# Mutating a minibinder against Wallemia pyridoxal 5'-phosphate synthase

The target is pyridoxal 5'-phosphate synthase from Wallemia.

Target sequence: MTTRIDINTHNQYNSPGVTRGDLKIDAIEQLTSWFEHAVKNGVPEPEAVNLSTVDSNGLPDSRVVLSKSINRLGVSFYTNYNSSKGKEISANPFGALTYHWRYPHSQNNDGETQRQVRLRGRIVKSPLLESREYFHSRSEESRLGAYASKQSSILKPHSENDDGRDTLQSRLKDAREKYKGDDIPLPEFWGGYILVPFQIEFWSGRPSRLHDRFLYSRPLEQLQLQLPKDAITPIEDVDRMADELVNHTWSIDRLSP

Starting binder: MSRREKVRVASRLYRYVRNDRRISPDDRYEFYRLLLEFYEYLERGDDDKAERAFRRAVRVVRR

All structures and binding effects described here were computed, not measured.

## 1. Arg15 to His, Tyr29 to Asn

In the binder's first helix, Arg15 formed a salt bridge with target Glu133; in its second, Tyr29 grazed target Arg240. Mutating both was predicted to weaken binding. His15 kept a hydrogen bond to Glu133, while Asn29 only brushed target Asp237 and Arg240. A charge pair was lost with little in return, though neither mutation was isolated.

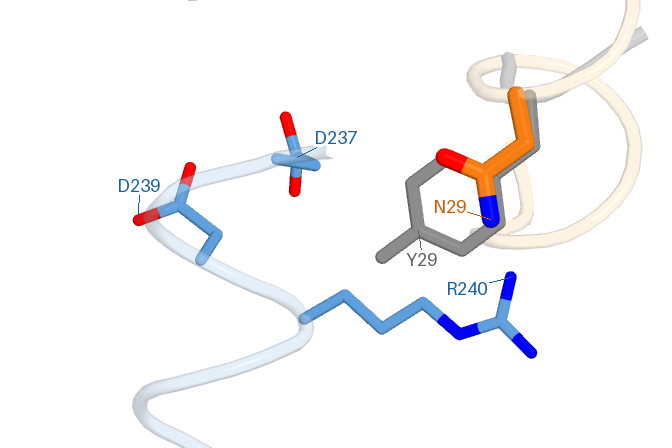
Tyr29 to Asn near target Asp237, Asp239 and Arg240, with the old side chain gray, the new one orange and target residues blue. Each close-up shows one of several predicted models, with close polar atoms joined by dashes; some don't hold up in repeat predictions, and the text doesn't count them.

## 2. Tyr29 to Asp, Leu36 to Met

Tyr29 had little contact, whereas Leu36, also on helix 2, lay against target Leu128 and Leu129. Predicted affinity increased, and this variant became the working design. Asp29 formed a salt bridge with target Arg240, and the flexible Met36 reached target Arg132 as well as both leucines; either could have helped. Binder Arg4 gained hydrogen bonds to target His136 and Asp182, while Arg15 left Glu133.

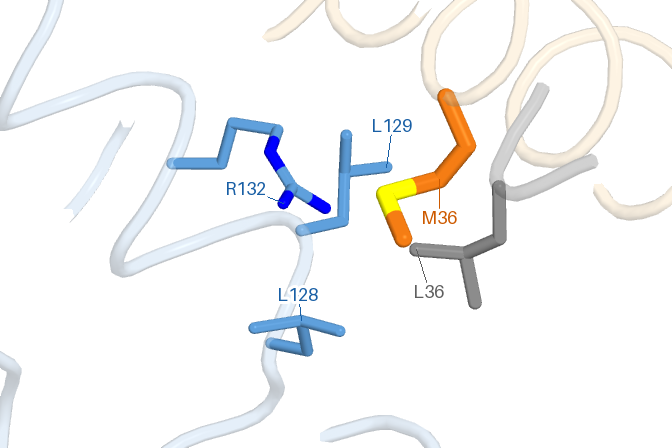
Leu36 to Met beside target Leu128, Leu129 and Arg132.

## 3. Tyr39 to Leu, Leu42 to His

On helix 2, Tyr39 rested across target Leu129, Arg132, Glu133 and His136, and Leu42 touched target Asp182. The pair of mutations was predicted to destabilize the complex greatly. Leu39 retained only Arg132, His42 found no lasting partner, and binder Arg3 slipped off Asp182. Leucine probably could not cover the ring's broad footprint, although His42 may have contributed.

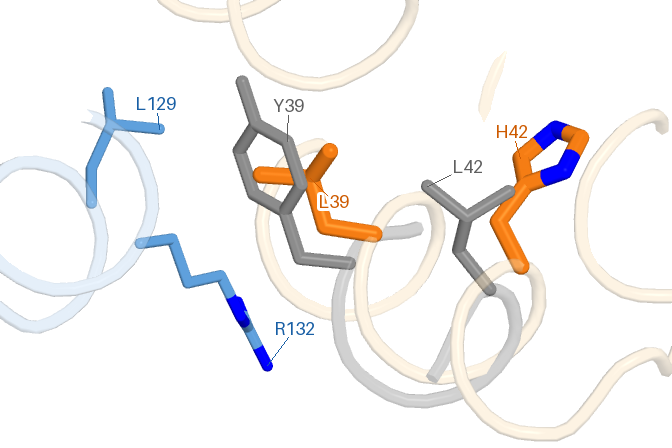
Tyr39 to Leu and Leu42 to His near target Leu129 and Arg132, with the earlier binder overlaid on the variant's pose.

## 4. Arg3 to Tyr

Arg3, at the start of helix 1, leaned on target Asp182. With tyrosine there, predicted binding was weaker. Tyr3 still touched Asp182 and hydrogen-bonded to its backbone and to target His136, but binder Arg4 and Leu42 lost interactions with Asp182. Removing a positive charge beside an acidic loop may have outweighed the new bonds.

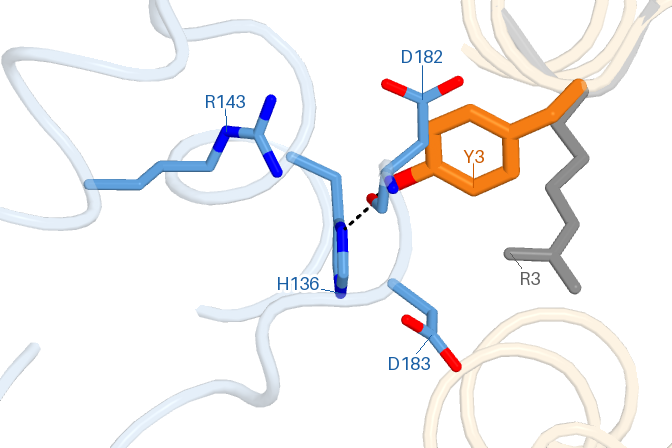
Arg3 to Tyr among target His136, Arg143, Asp182 and Asp183.

## 5. Ser11 to Asn, Leu35 to Val

Ser11 on helix 1 hydrogen-bonded to target Glu133, and Leu35 on helix 2 sat against target Leu129. Together the mutations lowered predicted affinity. Asn11 bonded to the Glu133 backbone, and the shorter Val35 scarcely reached Leu129. Binder Arg15 regained its salt bridge, but Arg3 and Leu42 left target Asp182. Looser hydrophobic packing is one plausible cause.

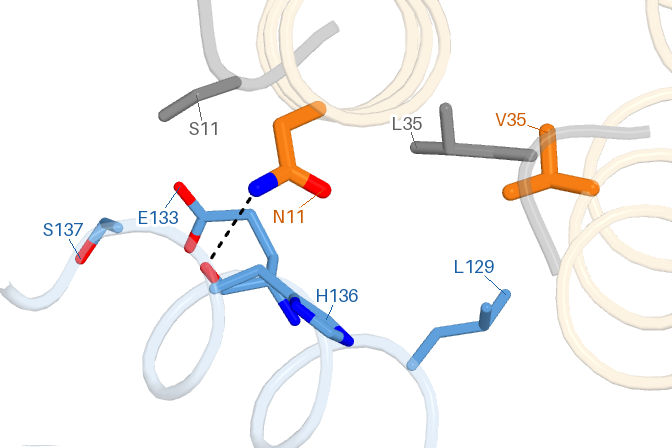
Ser11 to Asn and Leu35 to Val with target Leu129, Glu133, His136 and Ser137.

## 6. Glu43 to Ile

Glu43, late in helix 2, formed a salt bridge with target Arg132, hydrogen-bonded to His136 and the Leu186 backbone, and touched Pro185. Isoleucine was predicted to destabilize the complex severely. The binder could no longer be placed reliably, presumably because a hydrocarbon side chain cannot replace the carboxylate's polar bonds.

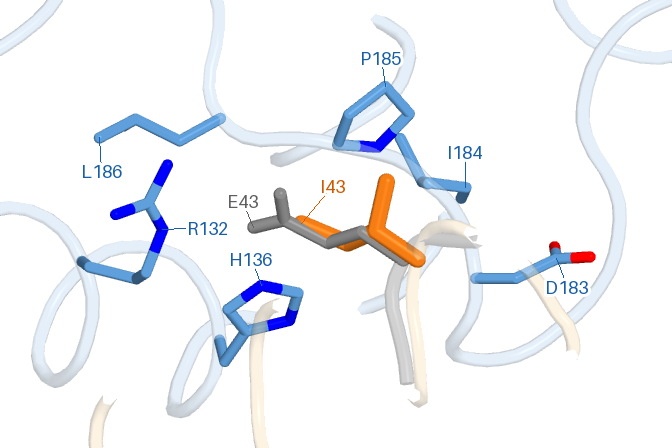
Glu43 to Ile, overlaid on the working design's pose, near target Arg132, His136, Pro185 and Leu186.

## 7. Ser11 to Ala, Glu43 to Tyr

These mutations replaced the binder's serine at target Glu133 and its glutamate at target Arg132 and His136. Predicted binding was much weaker, and no dependable binding geometry emerged. Losing the glutamate's charge could suffice to explain this, so the effect of Ala11 remained unknown.

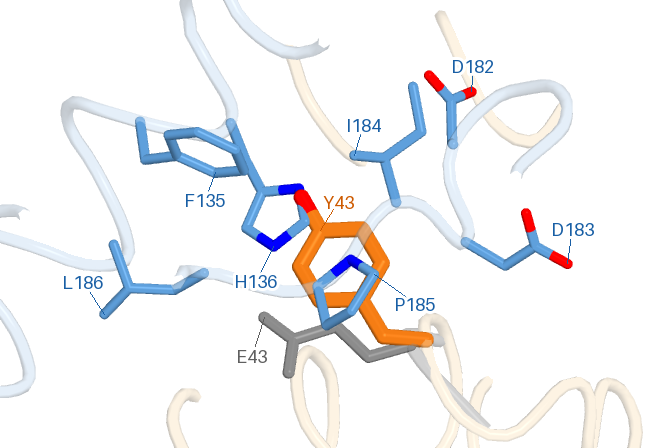
Glu43 to Tyr, overlaid on the working design's pose, near target Phe135, His136 and residues Asp182 to Leu186.

## 8. Glu43 to Ala

Here the glutamate linking target Arg132, His136 and Leu186 was cut back to a methyl group. Predicted affinity fell steeply, leaving the binder's position uncertain. Alanine is small and suits helices, so the failures at this position probably reflected the missing carboxylate more than crowding.

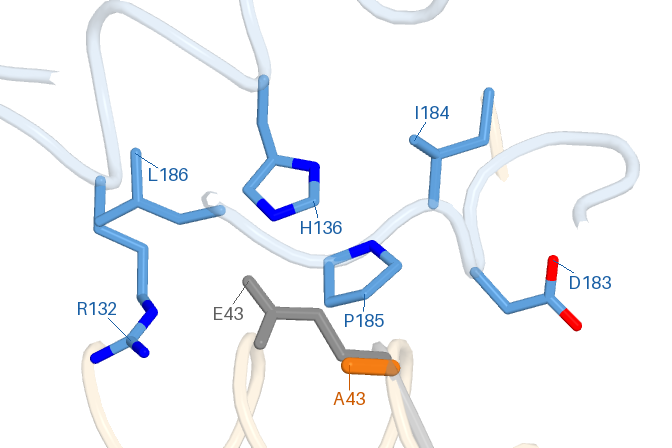
Glu43 to Ala, overlaid on the working design's pose, near target Arg132, His136, Pro185 and Leu186.

## 9. Tyr39 to Phe

This mutation removed only the hydroxyl from the ring lying over target Leu129, Arg132, Glu133 and His136. It was predicted to destabilize the complex strongly, and the resulting arrangement was unreliable. The hydroxyl may suit these largely polar surroundings, but it had shown no hydrogen bond to the target, so the contacts did not explain the loss.

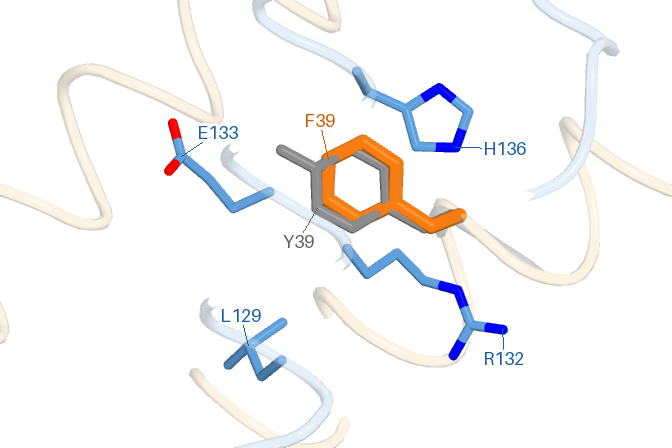
Tyr39 to Phe, overlaid on the working design's pose, with target Leu129, Arg132, Glu133 and His136.

## 10. Ser11 to Tyr, Arg21 to Lys

Ser11 bonded to target Glu133, while Arg21, in a binder loop, lay near the similarly charged target Arg72. The variant's predicted binding was far weaker, with no trustworthy placement. Tyrosine may be too bulky for the serine's site, but its effect could not be separated from that of Lys21.

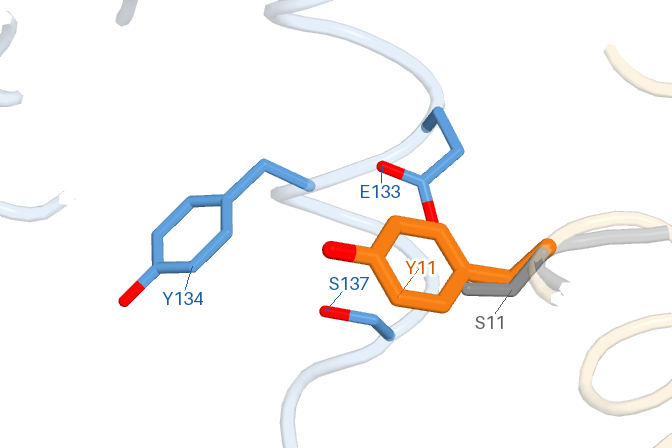
Ser11 to Tyr, overlaid on the working design's pose, beside target Glu133, Tyr134 and Ser137.

## 11. Arg18 to Met, Arg21 to Lys

Arg18 on helix 1 lightly touched target Glu130 and Asp239, and Arg21 lay close to target Arg72. Predicted affinity decreased sharply, and the binding mode became uncertain. Such marginal contacts hardly account for this. Lys21 appeared in the previous variant too, making it suspect, but it was never tried alone.

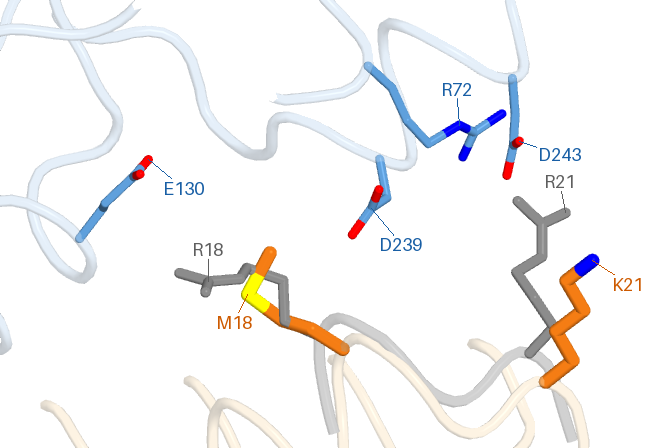
Arg18 to Met and Arg21 to Lys, overlaid on the working design's pose, near target Arg72, Glu130, Asp239 and Asp243.

## 12. Pro25 to Arg

Pro25, at the start of helix 2, had no persistent target contact. Arginine was predicted to stabilize the complex and was carried into the working design. Arg25 approached target Arg240, a like-charge pairing that does not explain the gain. Binder Arg15 recovered its salt bridge with target Glu133, so the benefit may have been indirect; nearby target Asp243 and Glu244 might also favor a positive charge.

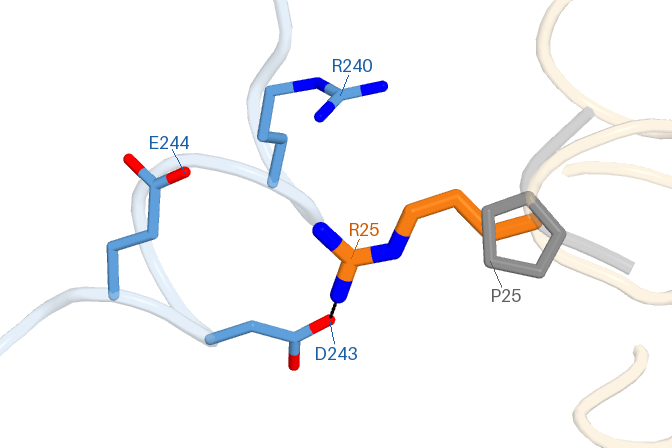
Pro25 to Arg near target Arg240, Asp243 and Glu244.

## 13. Arg4 to Gly

Arg4 on helix 1 hydrogen-bonded to the backbone of target His136, despite lying near the positive target Arg143. Glycine gave weaker predicted binding. It only skimmed target Asp182; elsewhere, binder Tyr14 gained a hydrogen bond to target Glu130, and binder Arg28 lost a salt bridge with target Asp239. The His136 bond was probably worth more than relief from repulsion.

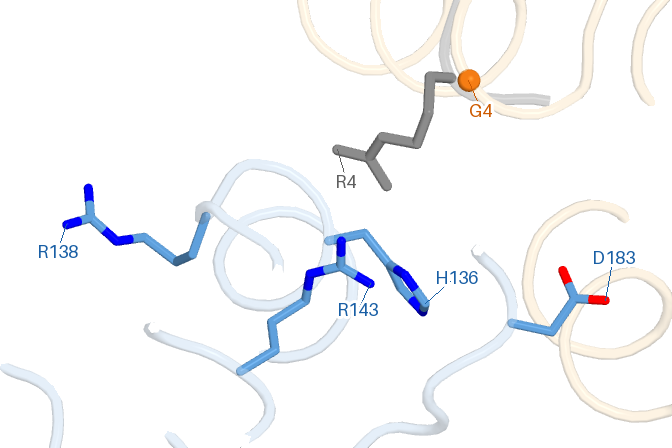
Arg4 to Gly near target His136, Arg138, Arg143 and Asp183.

## 14. Arg4 to Asn, Arg18 to Asn

Arg4 reached the backbone of target His136, while Arg18 brushed target Glu130 and Asp239. Predicted affinity decreased when both were replaced. Asn4 made only glancing contact with target Asp182, and Asn18 had no stable partner. Like the glycine result, this suggested that position 4 needs arginine's reach, although Asn18 may share responsibility.

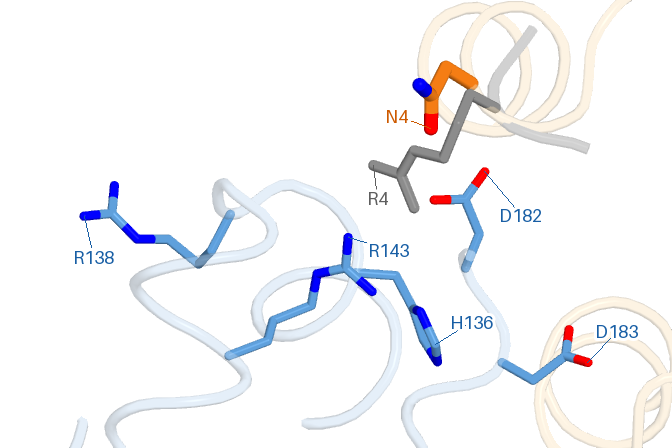
Arg4 to Asn near target His136, Arg138, Arg143, Asp182 and Asp183.

## 15. Tyr39 to Trp, Glu40 to Asp

Tyr39 spanned target Leu129, Arg132, Glu133 and His136, and its neighbor Glu40 formed a salt bridge with Arg132. A large destabilization of the complex was predicted. Asp40 preserved the bridge, but Trp39 touched only Arg132 and His136, and binder Arg28 lost target Asp239. Given the other mutations at position 39, a poor fit of the larger ring seemed the likelier cause.

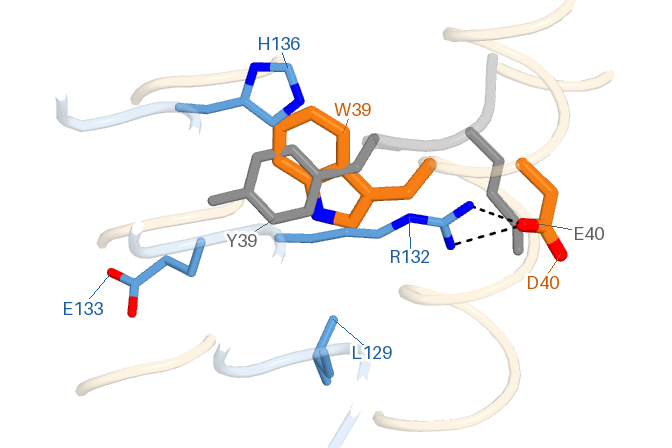
Tyr39 to Trp and Glu40 to Asp with target Leu129, Arg132, Glu133 and His136.

## 16. Tyr14 to Asn, Leu35 to Val

Tyr14 on helix 1 covered target Leu129, Glu130 and Glu133, and Leu35 also met Leu129. Predicted binding became much weaker. Asn14 contacted only Glu133, forming a hydrogen bond, and Val35 drew back from Leu129. Binder Arg18 replaced Arg15 as the salt-bridge partner of Glu133, and Arg28 lost target Asp239. Uncovering Leu129 from two sides probably cost substantial hydrophobic contact.

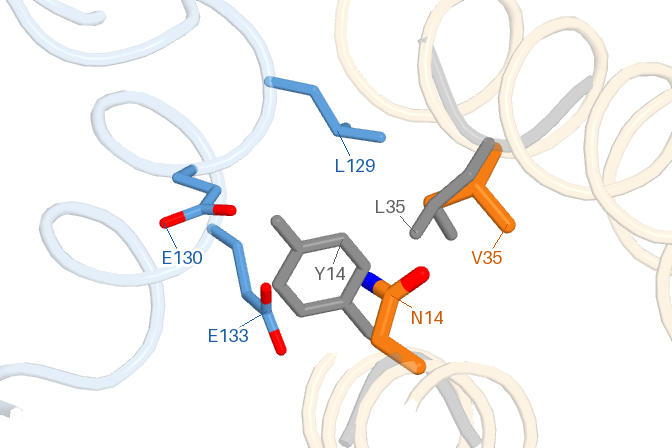
Tyr14 to Asn and Leu35 to Val beside target Leu129, Glu130 and Glu133.

## 17. Leu35 to Met

Leu35 nestled against target Leu129. Methionine left predicted affinity essentially unchanged, and the working design kept leucine. Met35 made the same contact, suggesting that either nonpolar side chain has the reach that valine lacked.

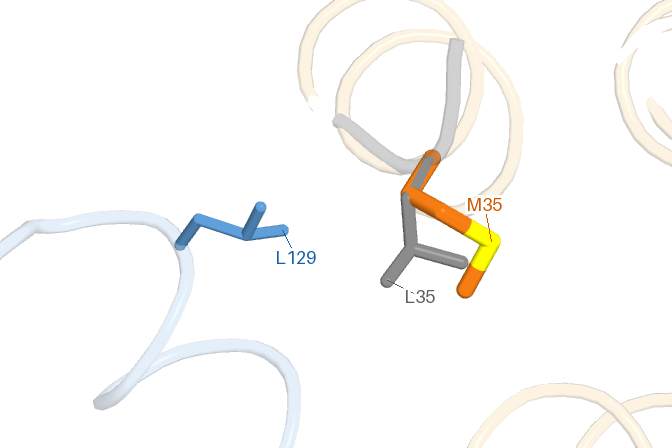
Leu35 to Met against target Leu129.

## 18. Arg3 to Lys, Arg15 to His

In the working design, Arg3 only grazed target Asp182 and Asp183, while Arg15 formed a salt bridge with target Glu133. Predicted binding was stronger, and both mutations were kept. Lys3 settled against Asp182 and formed a salt bridge with Asp183; His15 hydrogen-bonded to Glu133. The new charge pair was the likelier source of the gain, since His15 had also appeared in the first variant, whose predicted binding was weaker, but neither mutation was tested alone.

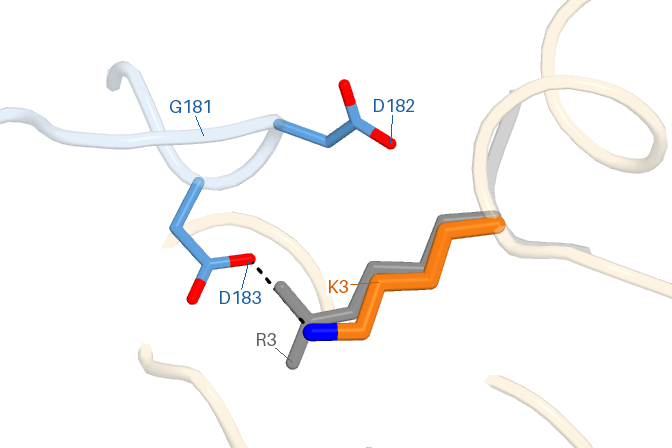
Arg3 to Lys beside target Gly181, Asp182 and Asp183.

## What the target wants from a binder

The best design combined Lys3, His15, Arg25, Asp29 and Met36, and its predicted binding was far stronger than that of the starting binder.

Final binder: MSKREKVRVASRLYHYVRNDRRISRDDRDEFYRLLMEFYEYLERGDDDKAERAFRRAVRVVRR

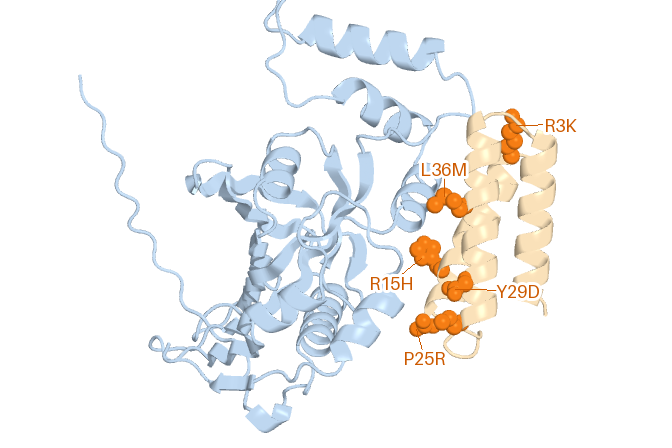
The final complex, with the target pale blue, the binder pale orange and side chains that differ from the start shown as orange spheres.

The predictions favored a binder whose first two helices grip the target helix running from Leu128 to Ser137. Binder Glu43 and Tyr39 were especially sensitive: the carboxylate joined target Arg132, His136 and the Leu186 backbone, while tyrosine was preferred even over phenylalanine. Target Leu129 was best covered by binder Tyr14, Tyr32 and Met36, with leucine or methionine at position 35. Serine, small and able to bond to target Glu133, remained the choice at binder position 11.

At the edges, the predictions favored binder Arg4 reaching the target His136 backbone, and Arg25 over proline for reasons the contacts left unclear. Complementary charges, binder Lys3 at target Asp183 and binder Asp29 at target Arg240, accompanied predicted gains, though each arrived with another mutation.

The predictions argued against removing the charge at binder position 43, replacing Tyr39, shortening Arg4 or putting tyrosine at position 3. Smaller side chains around target Leu129, larger ones at binder position 11 and lysine at 21 also warrant caution, although these were seen only in paired mutations.